Side-chain replacements in a minibinder against a Paraclostridium tetratricopeptide repeat protein

The starting design was a 69-residue minibinder whose second and third helices lay against a helical surface of the target, a tetratricopeptide repeat protein (possibly a single domain) from an unclassified Paraclostridium. All structures and outcomes described here were predicted by computation, and none was measured.

Target sequence: MIQRKFMTSAIDIIEEALELNPKDVDILNLKGLLKLLKCNFDEAFESFYKSSCYDNNELAKKYVNILSSEEFNIFLSRYNHAVRFVNNELYQESIQILENIRTEEPELIEPYLLLHLIYEKLGDNEKANEYMDKLREVDKDNLLLKRYCKNS

Starting binder sequence: QSESFGSISSEEFEELLERAKKEIEEDGSQRAFLRLLRPLYRAAAPEDNLEYFERILDFIEFYKELRRR

A model of the two together, with the target as the first chain:
């Protein structure tokens, strides 16, 4: 069996396990970690917070502290600012922020998604396809691609 | 309280992973999957070890592929 990495597929399996074991702190923590890797910080925080409420375990406490820390919230503010730049059609400003984030955290999917959307809006199909190809490399299960593969 | 493995060597982790893959092939139930996943997760999670975490993702995908057969 060839080992493969499918982050979106893993999330589906973990969500299924939580439906049957909703208070399992190990599974809640694993979901939190997976959501962090995808830049889904709100869901990551919620999962770790639930975990800490059911059992005061050190892993959940660590990430609740990190995600509520000043250092992280400054970084999150940068990311959310890039999102707001996109919403205000200030694409070059958003691109600059997102490229810095992508360089710092190349395994996170959300910067690739947002960069793809920006270049679609700019009409640069070559760049838009390049970032979609990079996203496919990271998320082979294509759940996020299905969400964003609709024609815009 | 479930057993915690904490930090273990890369070789020890790969042995756990290989045993988990063999066992899940014999018993593909969700109960077996969660039982086999827990020690792998507990070895990786306290250390924020991305290498072990990537191996856990491989195990989860292995399980998903078994279910599709």
């Amino acid at each position: 069996m060839i080992q493969r990495k499918f982050m979106t597929s893993a999330i589906d399996i973990i969500e299924e396990a939580l439906e049957l074991n909703p208070k399992d702190v190990d599974i809640l923590n694993l979901k939190g970690l997976l959501k962090l890797l995808k830049c889904n910080f709100d869901e990551a925080f919620e999962s770790f917070y639930k975990s800490s409420c059911y059992d005061n375990n050190e892993l959940a406490k660590k990430y609740v502290n990190i995600l509520s820390s000043e250092e992280f919230n400054i970084f999150l503010s940068r990311y959310n600012h890039a999102v707001r730049f996109v919403n205000n059609e200030l694409y070059q400003e958003s691109i600059q922020i997102l490229e810095n984030i992508r360089t710092e955290e190349p395994e996170l999917i959300e910067p690739y998604l947002l960069l793809h959307l920006i270049y679609e809006k700019l009409g640069d199909n070559e760049k838009a396809n390049e970032y979609m190809d990079k996203l496919r490399e990271v998320d082979k299960d294509n759940l996020l691609l299905k969400r964003y593969c609709k024609n815009s | 309280q479930s057993e915690s493995f904490g930090s273990i060597s890369s070789e020890e982790f790969e042995e756990l992973l290989e045993r988990a893959k063999k066992e899940i092939e014999e018993d593909g139930s969700q109960r077996a999957f969660l039982r086999l996943l827990r020690p792998l997760y507990r070895a990786a999670a306290p250390e924020d070890n991305l290498e072990y975490f990537e191996r856990i993702l491989d195990f989860i995908e292995f399980y998903k592929e078994l279910r599709r057969r």

Binder F33, L34, L37, F53, L57 and I60 covered a hydrophobic patch that included target I13, I27, L30, L33 and L34. Around it, binder R38, R42, D48 and R67 formed salt bridges. Each round was built on, and compared with, the best design so far, called the parent sequence. Replacements always refer to binder positions.

(1) The first round made G28I in a loop and L50M in helix 3, where neither original residue touched the target steadily. The pair seemed favorable to predicted binding and was carried forward. I28 remained out of contact, while M50 packed against target L37 and L143. The longer methionine may have reached surface that leucine could not, although it was not tested alone.

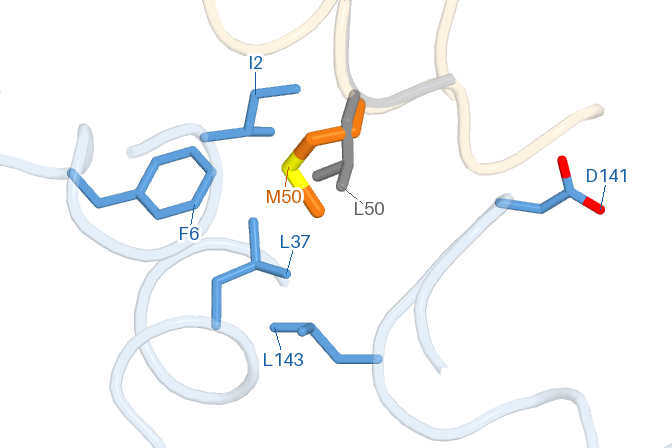
L50M near target L37 and L143, with the old binder laid onto the new pose and, as in all close-ups, the old side chain gray, the new orange and target residues blue. The close-ups each come from a single predicted structure, whose polar contacts are dashed; the text goes by what most predictions agree on, which may be fewer bonds.

(2) R38H in helix 2 and K64Q in helix 3 replaced residues that formed salt bridges, R38 with target D24 and D26, and K64 with target D12. The variant was expected to bind more weakly than the parent sequence and was dropped. H38 hydrogen-bonded to target D24 and Q64 to target S9, probably poor substitutes for charge pairing at these acidic sites.

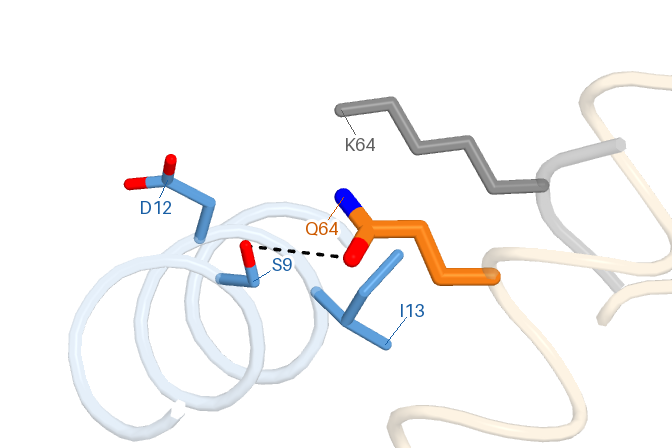
K64Q beside target S9, D12 and I13.

(3) Y41L in helix 2 accompanied E61N in helix 3. Y41 had packed against target D26, N29, L30 and L59 and hydrogen-bonded to N29, while E61 had hydrogen-bonded to target S9. With both in place, the modelled binding was worse, and neither was kept. N61 lay against target F6, but L41 retained only D26 and L30, suggesting that leucine was too small to stand in for the ring.

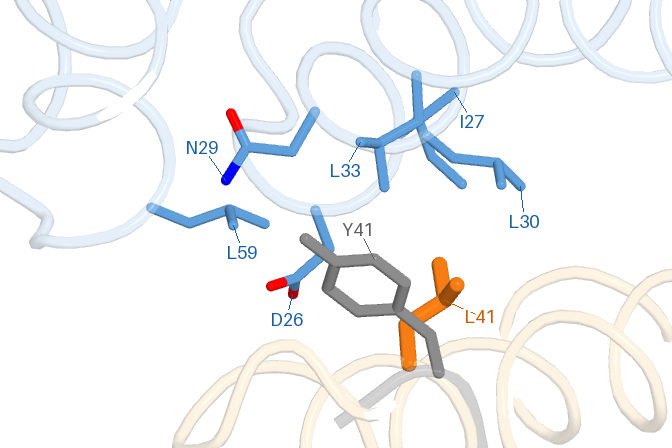
Y41L among target D26, N29, L30 and L59.

(4) This round combined L37F and Y41F in helix 2 with K64I. Binder L37 had only grazed target I27 and L30, Y41 had hydrogen-bonded to target N29, and K64 had paired with target D12. The variant was predicted to bind about equally, so the parent sequence stood. In a shifted pose, both new rings packed on target D26 and L30, and I64 on target F6, S9, A10 and I13. Added packing may have offset the lost polar bonds.

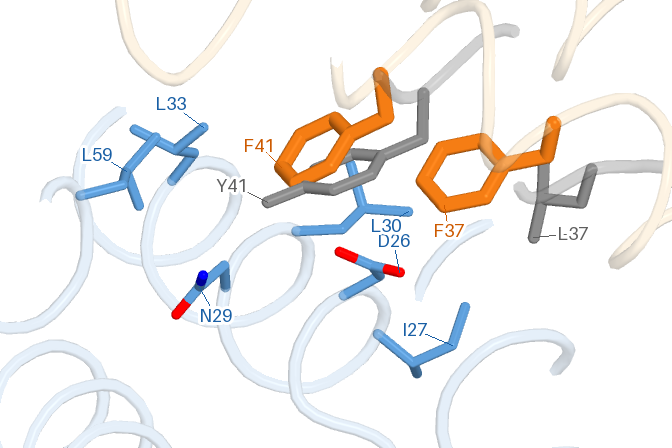
Y41F and L37F near target D26, I27, N29, L30 and L33.

(5) F33E and A45I in helix 2 were joined by K64R. F33 had rested on target I13, A45 had brushed target L59, and K64 had bridged to target D12. The computed outcome was far worse than for the parent sequence, which was retained. No reliable pose emerged. Putting a carboxylate against isoleucine was a plausible cause, but the replacements could not be separated.

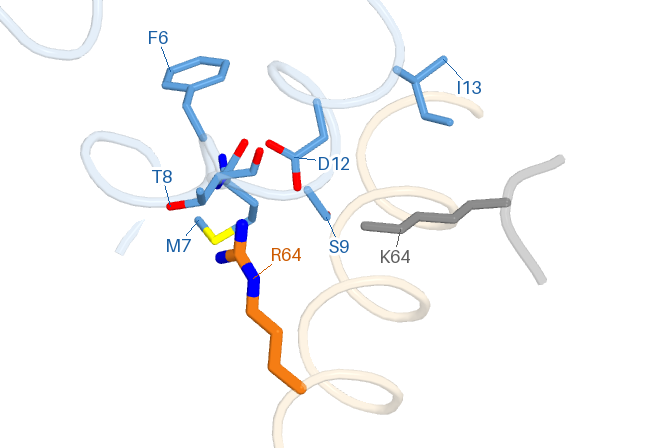
K64R near target D12 and I13, with the variant laid onto the earlier pose.

(6) L34I and R38S in helix 2 came with D48Y in the following loop. Binder L34 had touched target A17 and I27, R38 had paired with target D24 and D26, and D48 had bonded to target K62 and Y63. The set appeared unfavorable to predicted binding and was discarded. I34 added target N21, S38 hydrogen-bonded to target D26, and Y48 packed on target L33, L36 and Y63. These contacts apparently did not repay the lost salt bridges.

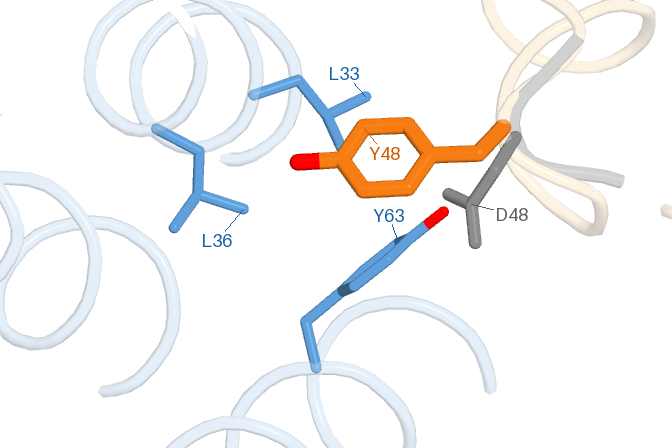
D48Y beside target L33, L36 and Y63, with the old binder laid onto the new pose.

(7) L57H and R67M both fell in helix 3, where L57 had packed on target F6 and L34, and R67 had paired with target E16. Far weaker binding was predicted, and the parent sequence was unchanged. The complex could not be modelled with confidence. A polar imidazole in a hydrophobic site, the missing salt bridge, or both could have been responsible.

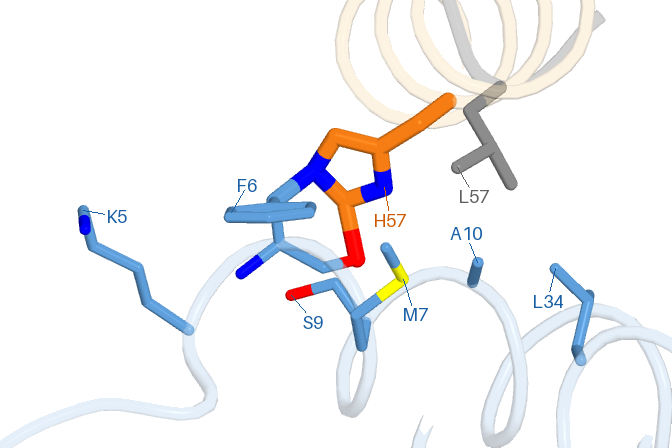
L57H near target F6, M7 and L34.

(8) L57F and E61S, also in helix 3, replaced the leucine lying on target F6 and L34 and the glutamate bonded to target S9. With these in place, the binder was modelled as binding far better and became the parent sequence. F57 spread across target M7, L30, L33, L34 and L37, while S61 packed on target F6 and hydrogen-bonded to its backbone. The ring probably filled the hydrophobic site more completely, and serine may have allowed a closer approach. Their shares were not resolved.

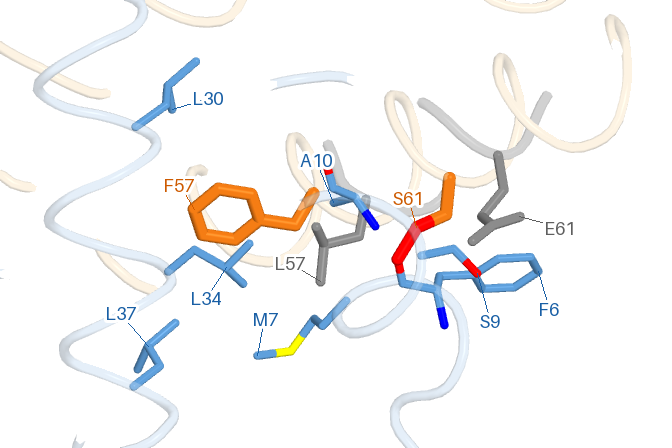
L57F and E61S among target F6, M7, L30, L34 and L37.

(9) The loop replacement D48Y was combined with E54D and F62L in helix 3. D48 had engaged target L59, K62 and Y63, E54 had sat near the like-charged target D141, and F62 had made no lasting contact. The variant was predicted to bind far worse and was set aside. Y48 reached target L33, L36, L37, Y63 and L145, D54 grazed target K140, and L62 stayed clear. The pose shifted, taking binder F53 and F57 off target L30, so the tyrosine may have gained its contacts at the core's expense.

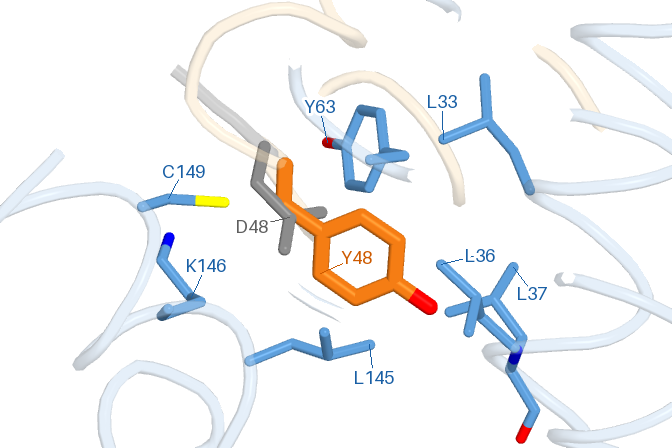
D48Y among target L33, L36, L37, Y63 and L145, with the old binder laid onto the new pose.

(10) F33V and R38W altered helix 2, where F33 had covered target I13 and R38 had bridged to target D24 and D26. Against the parent sequence, the prediction was far worse, and both were dropped. There was no dependable pose to inspect. Valine may have left I13 poorly covered, and tryptophan offered the aspartates bulk without charge.

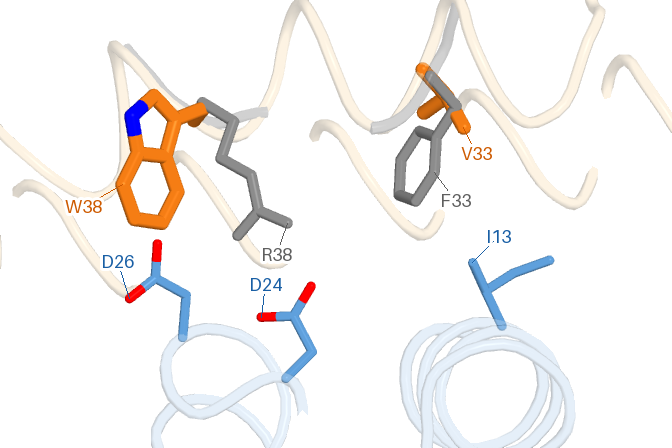
R38W and F33V near target I13, D24 and D26, with the variant laid onto the earlier pose.

(11) Q30F in helix 2 accompanied E54I and D58A in helix 3. Q30 had skimmed target E16, A17, L20 and N21, E54 had lain near target D141, and D58 had lacked a steady partner. The combination seemed favorable to predicted binding and entered the parent sequence. F30 packed on target E16, A17 and L20, while I54 lightly touched target L37 and E107, and A58 target F6. Firmer packing and relief of charge repulsion could both have contributed.

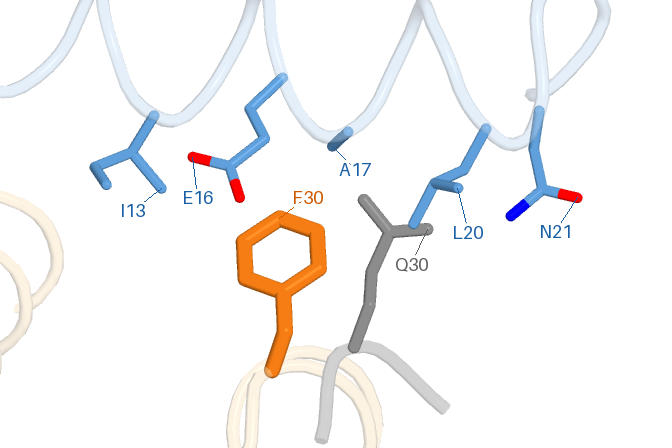
Q30F beside target E16, A17, L20 and N21.

(12) F53I, I56V and F62Y all lay in helix 3. F53 had packed on target L30 and L33, I56 had grazed target L30, and F62 had been free of steady contact. Weaker binding was expected of this variant, which was not retained. V56 met target L30 and Y62 met target Y148, but I53 held only L33. Binder Y41 and D48 also lost target L59, suggesting a looser fit without the ring at 53.

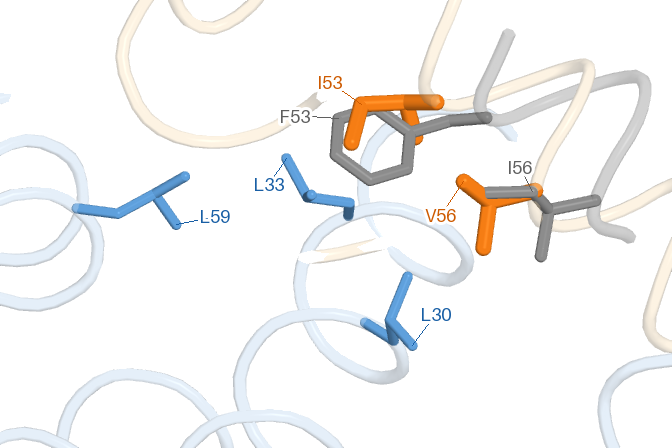
F53I and I56V near target L30, L33 and L59.

(13) R38Y and D48E changed the helix 2 arginine paired with target D24 and D26 and the loop aspartate engaging target L59, K62 and Y63. With them, modelled binding was worse, and the parent sequence stayed. Y38 hydrogen-bonded to D24 but carried no charge. E48 kept the K62 salt bridge yet lost L59 and Y63, hinting that length mattered here as well as charge.

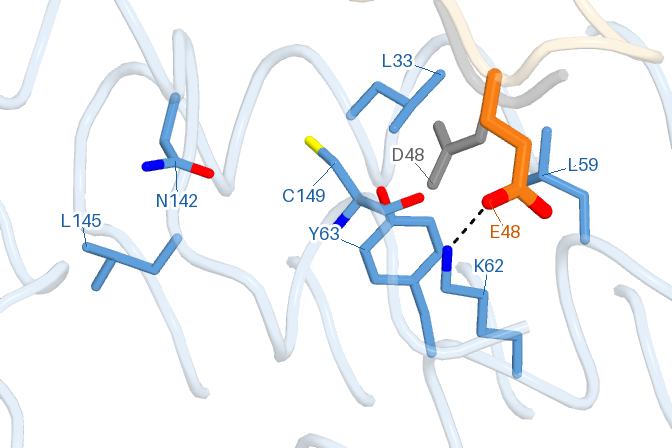
D48E near target L59, K62 and Y63.

(14) F53L, A58L and I60K were made in helix 3. F53 had covered target L30 and L33, A58 had brushed target F6, and I60 had packed on target A10, I13 and I14. The variant was computed to bind far worse and was dropped. No pose was trustworthy. Burying lysine in a nonpolar site was a likely cost, though losing the ring or crowding F6 could have added to it.

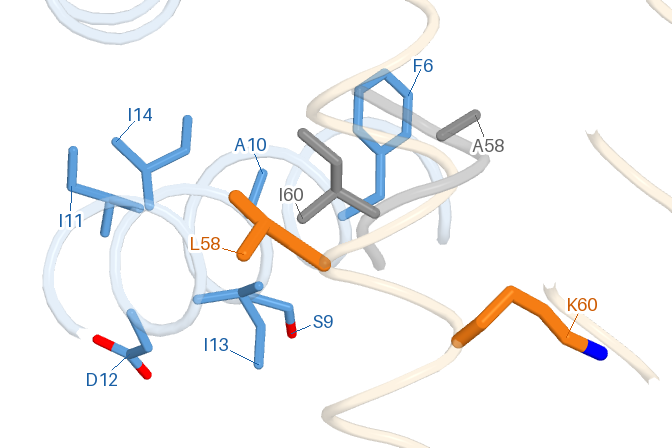
I60K and A58L near target F6, A10, I13 and I14, with the variant laid onto the earlier pose.

(15) L34V and R38N shortened helix 2 side chains that had, respectively, grazed target A17 and paired with target D24 and D26. The prediction fell far below that for the parent sequence, which was kept. The pose moved, V34 made no steady contact, and N38 only just reached D26. Losing the salt bridges probably loosened this edge of the interface.

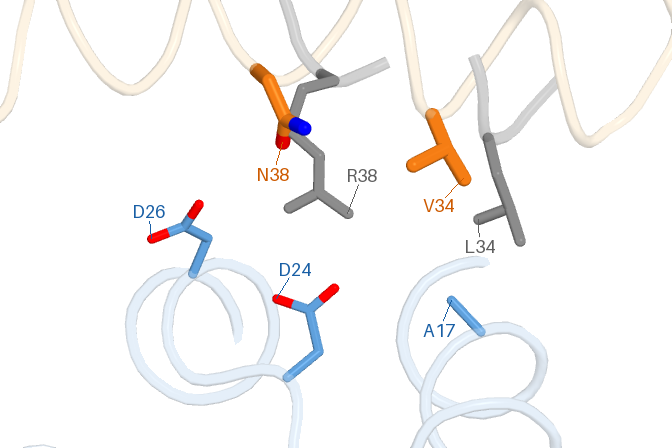
R38N and L34V near target A17, D24 and D26.

(16) Y41L in helix 2 was paired with R67I in helix 3. Y41 had spanned target D26, N29, L30 and L59, and R67 had bridged to target E16. The pair appeared unfavorable to predicted binding and was not adopted. L41 again lost N29 and L59, I67 found no partner, and binder L37 and F53 slipped off target L30. This was consistent with a need for a ring at 41, though the lost bridge may also have mattered.

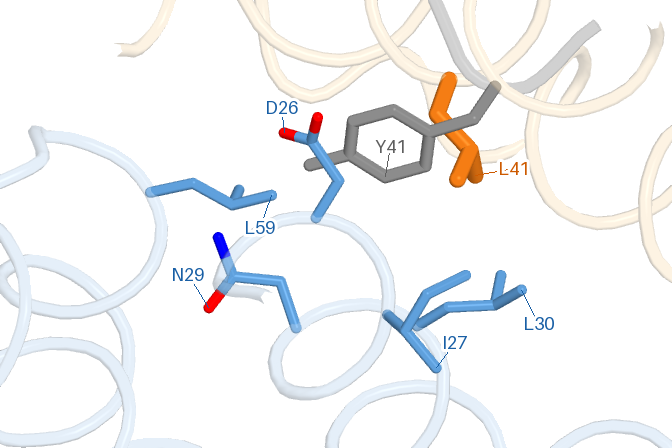
Y41L among target D26, N29, L30 and L59.

(17) E51V and Y63L lay in helix 3, where E51 had no steady contact and binder Y63 had packed on target I13. The variant was expected to bind far more weakly and was discarded. V51 touched target D141, while L63 lost I13 and binder R38 packed less against target D26. These modest changes did not fully explain so large a fall.

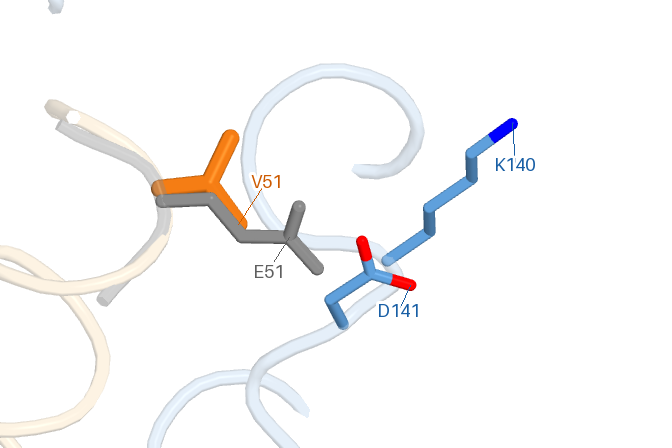
E51V beside target K140 and D141.

(18) D48L in the loop accompanied F57Y in helix 3. D48 had bonded to target K62 and Y63, and F57 had nested among target M7, I14, L30, L33, L34 and L37. With both in place, predicted binding was far worse, leaving the parent sequence intact. The pose could not be established. Leucine could not make the aspartate's polar bonds, and the tyrosine hydroxyl may have been buried without a partner.

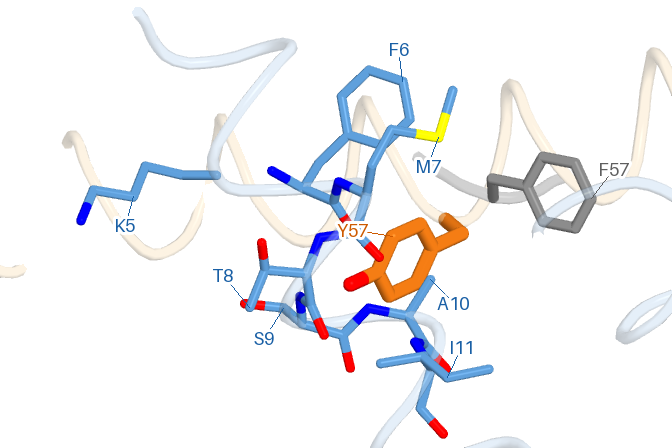
F57Y near target F6, M7 and A10, with the variant laid onto the earlier pose.

(19) F57M and I60K replaced the helix 3 residues filling the hydrophobic site around target L30 and covering target A10, I13 and I14. The variant was predicted to bind far worse and was not kept. As with the earlier I60K variant, no convincing pose was found. That cast suspicion on the lysine and left the effect of methionine uncertain.

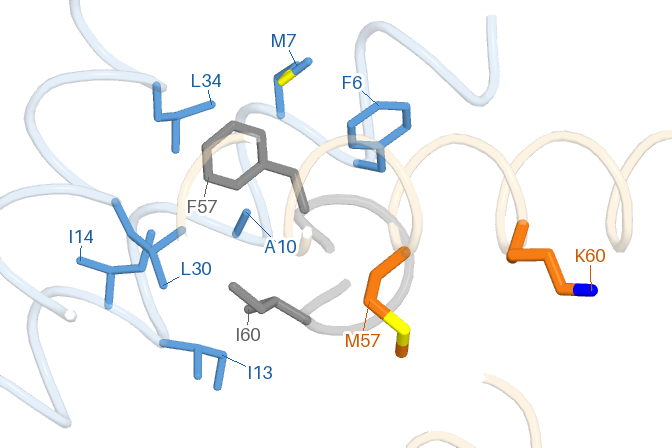
F57M and I60K near target M7, A10, I13, I14 and L30, with the variant laid onto the earlier pose.

The best design came from round 11 and carried G28I, Q30F, L50M, E54I, L57F, D58A and E61S. Its interface was modelled with confidence, and it was predicted to bind far better than the starting design.

Final binder sequence: QSESFGSISSEEFEELLERAKKEIEEDISFRAFLRLLRPLYRAAAPEDNMEYFIRIFAFISFYKELRRR

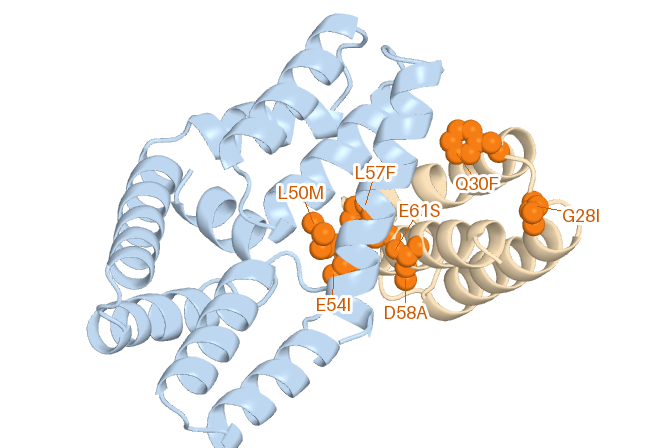
The final complex, with the target pale blue, the binder pale orange and side chains that differ from the start shown as orange spheres.

Although no replacement was tested alone, the predictions favored a well-filled hydrophobic core. Binder F57 and F53 covered the region around target L30 and L33, with M50 beside them on target L37. Binder I60, F33 and Y63 enclosed target I13, F30 extended the packing to target A17 and L20, and a small serine at 61 sat against target F6. Position 41 appeared to need an aromatic ring, with its hydroxyl possibly dispensable.

At the rim, the predictions favored complementary charges: arginine at 38 for target D24 and D26, a short aspartate at 48 for target K62 and Y63, and arginine at 67 for target E16. Lysine at 64 paired with target D12, though isoleucine was tolerated in one combination. The changes to avoid, on this evidence, were polar or charged groups at 33, 57 and 60, smaller side chains in place of the interface rings, and trading the salt bridges at 38 and 48 for extra bulk.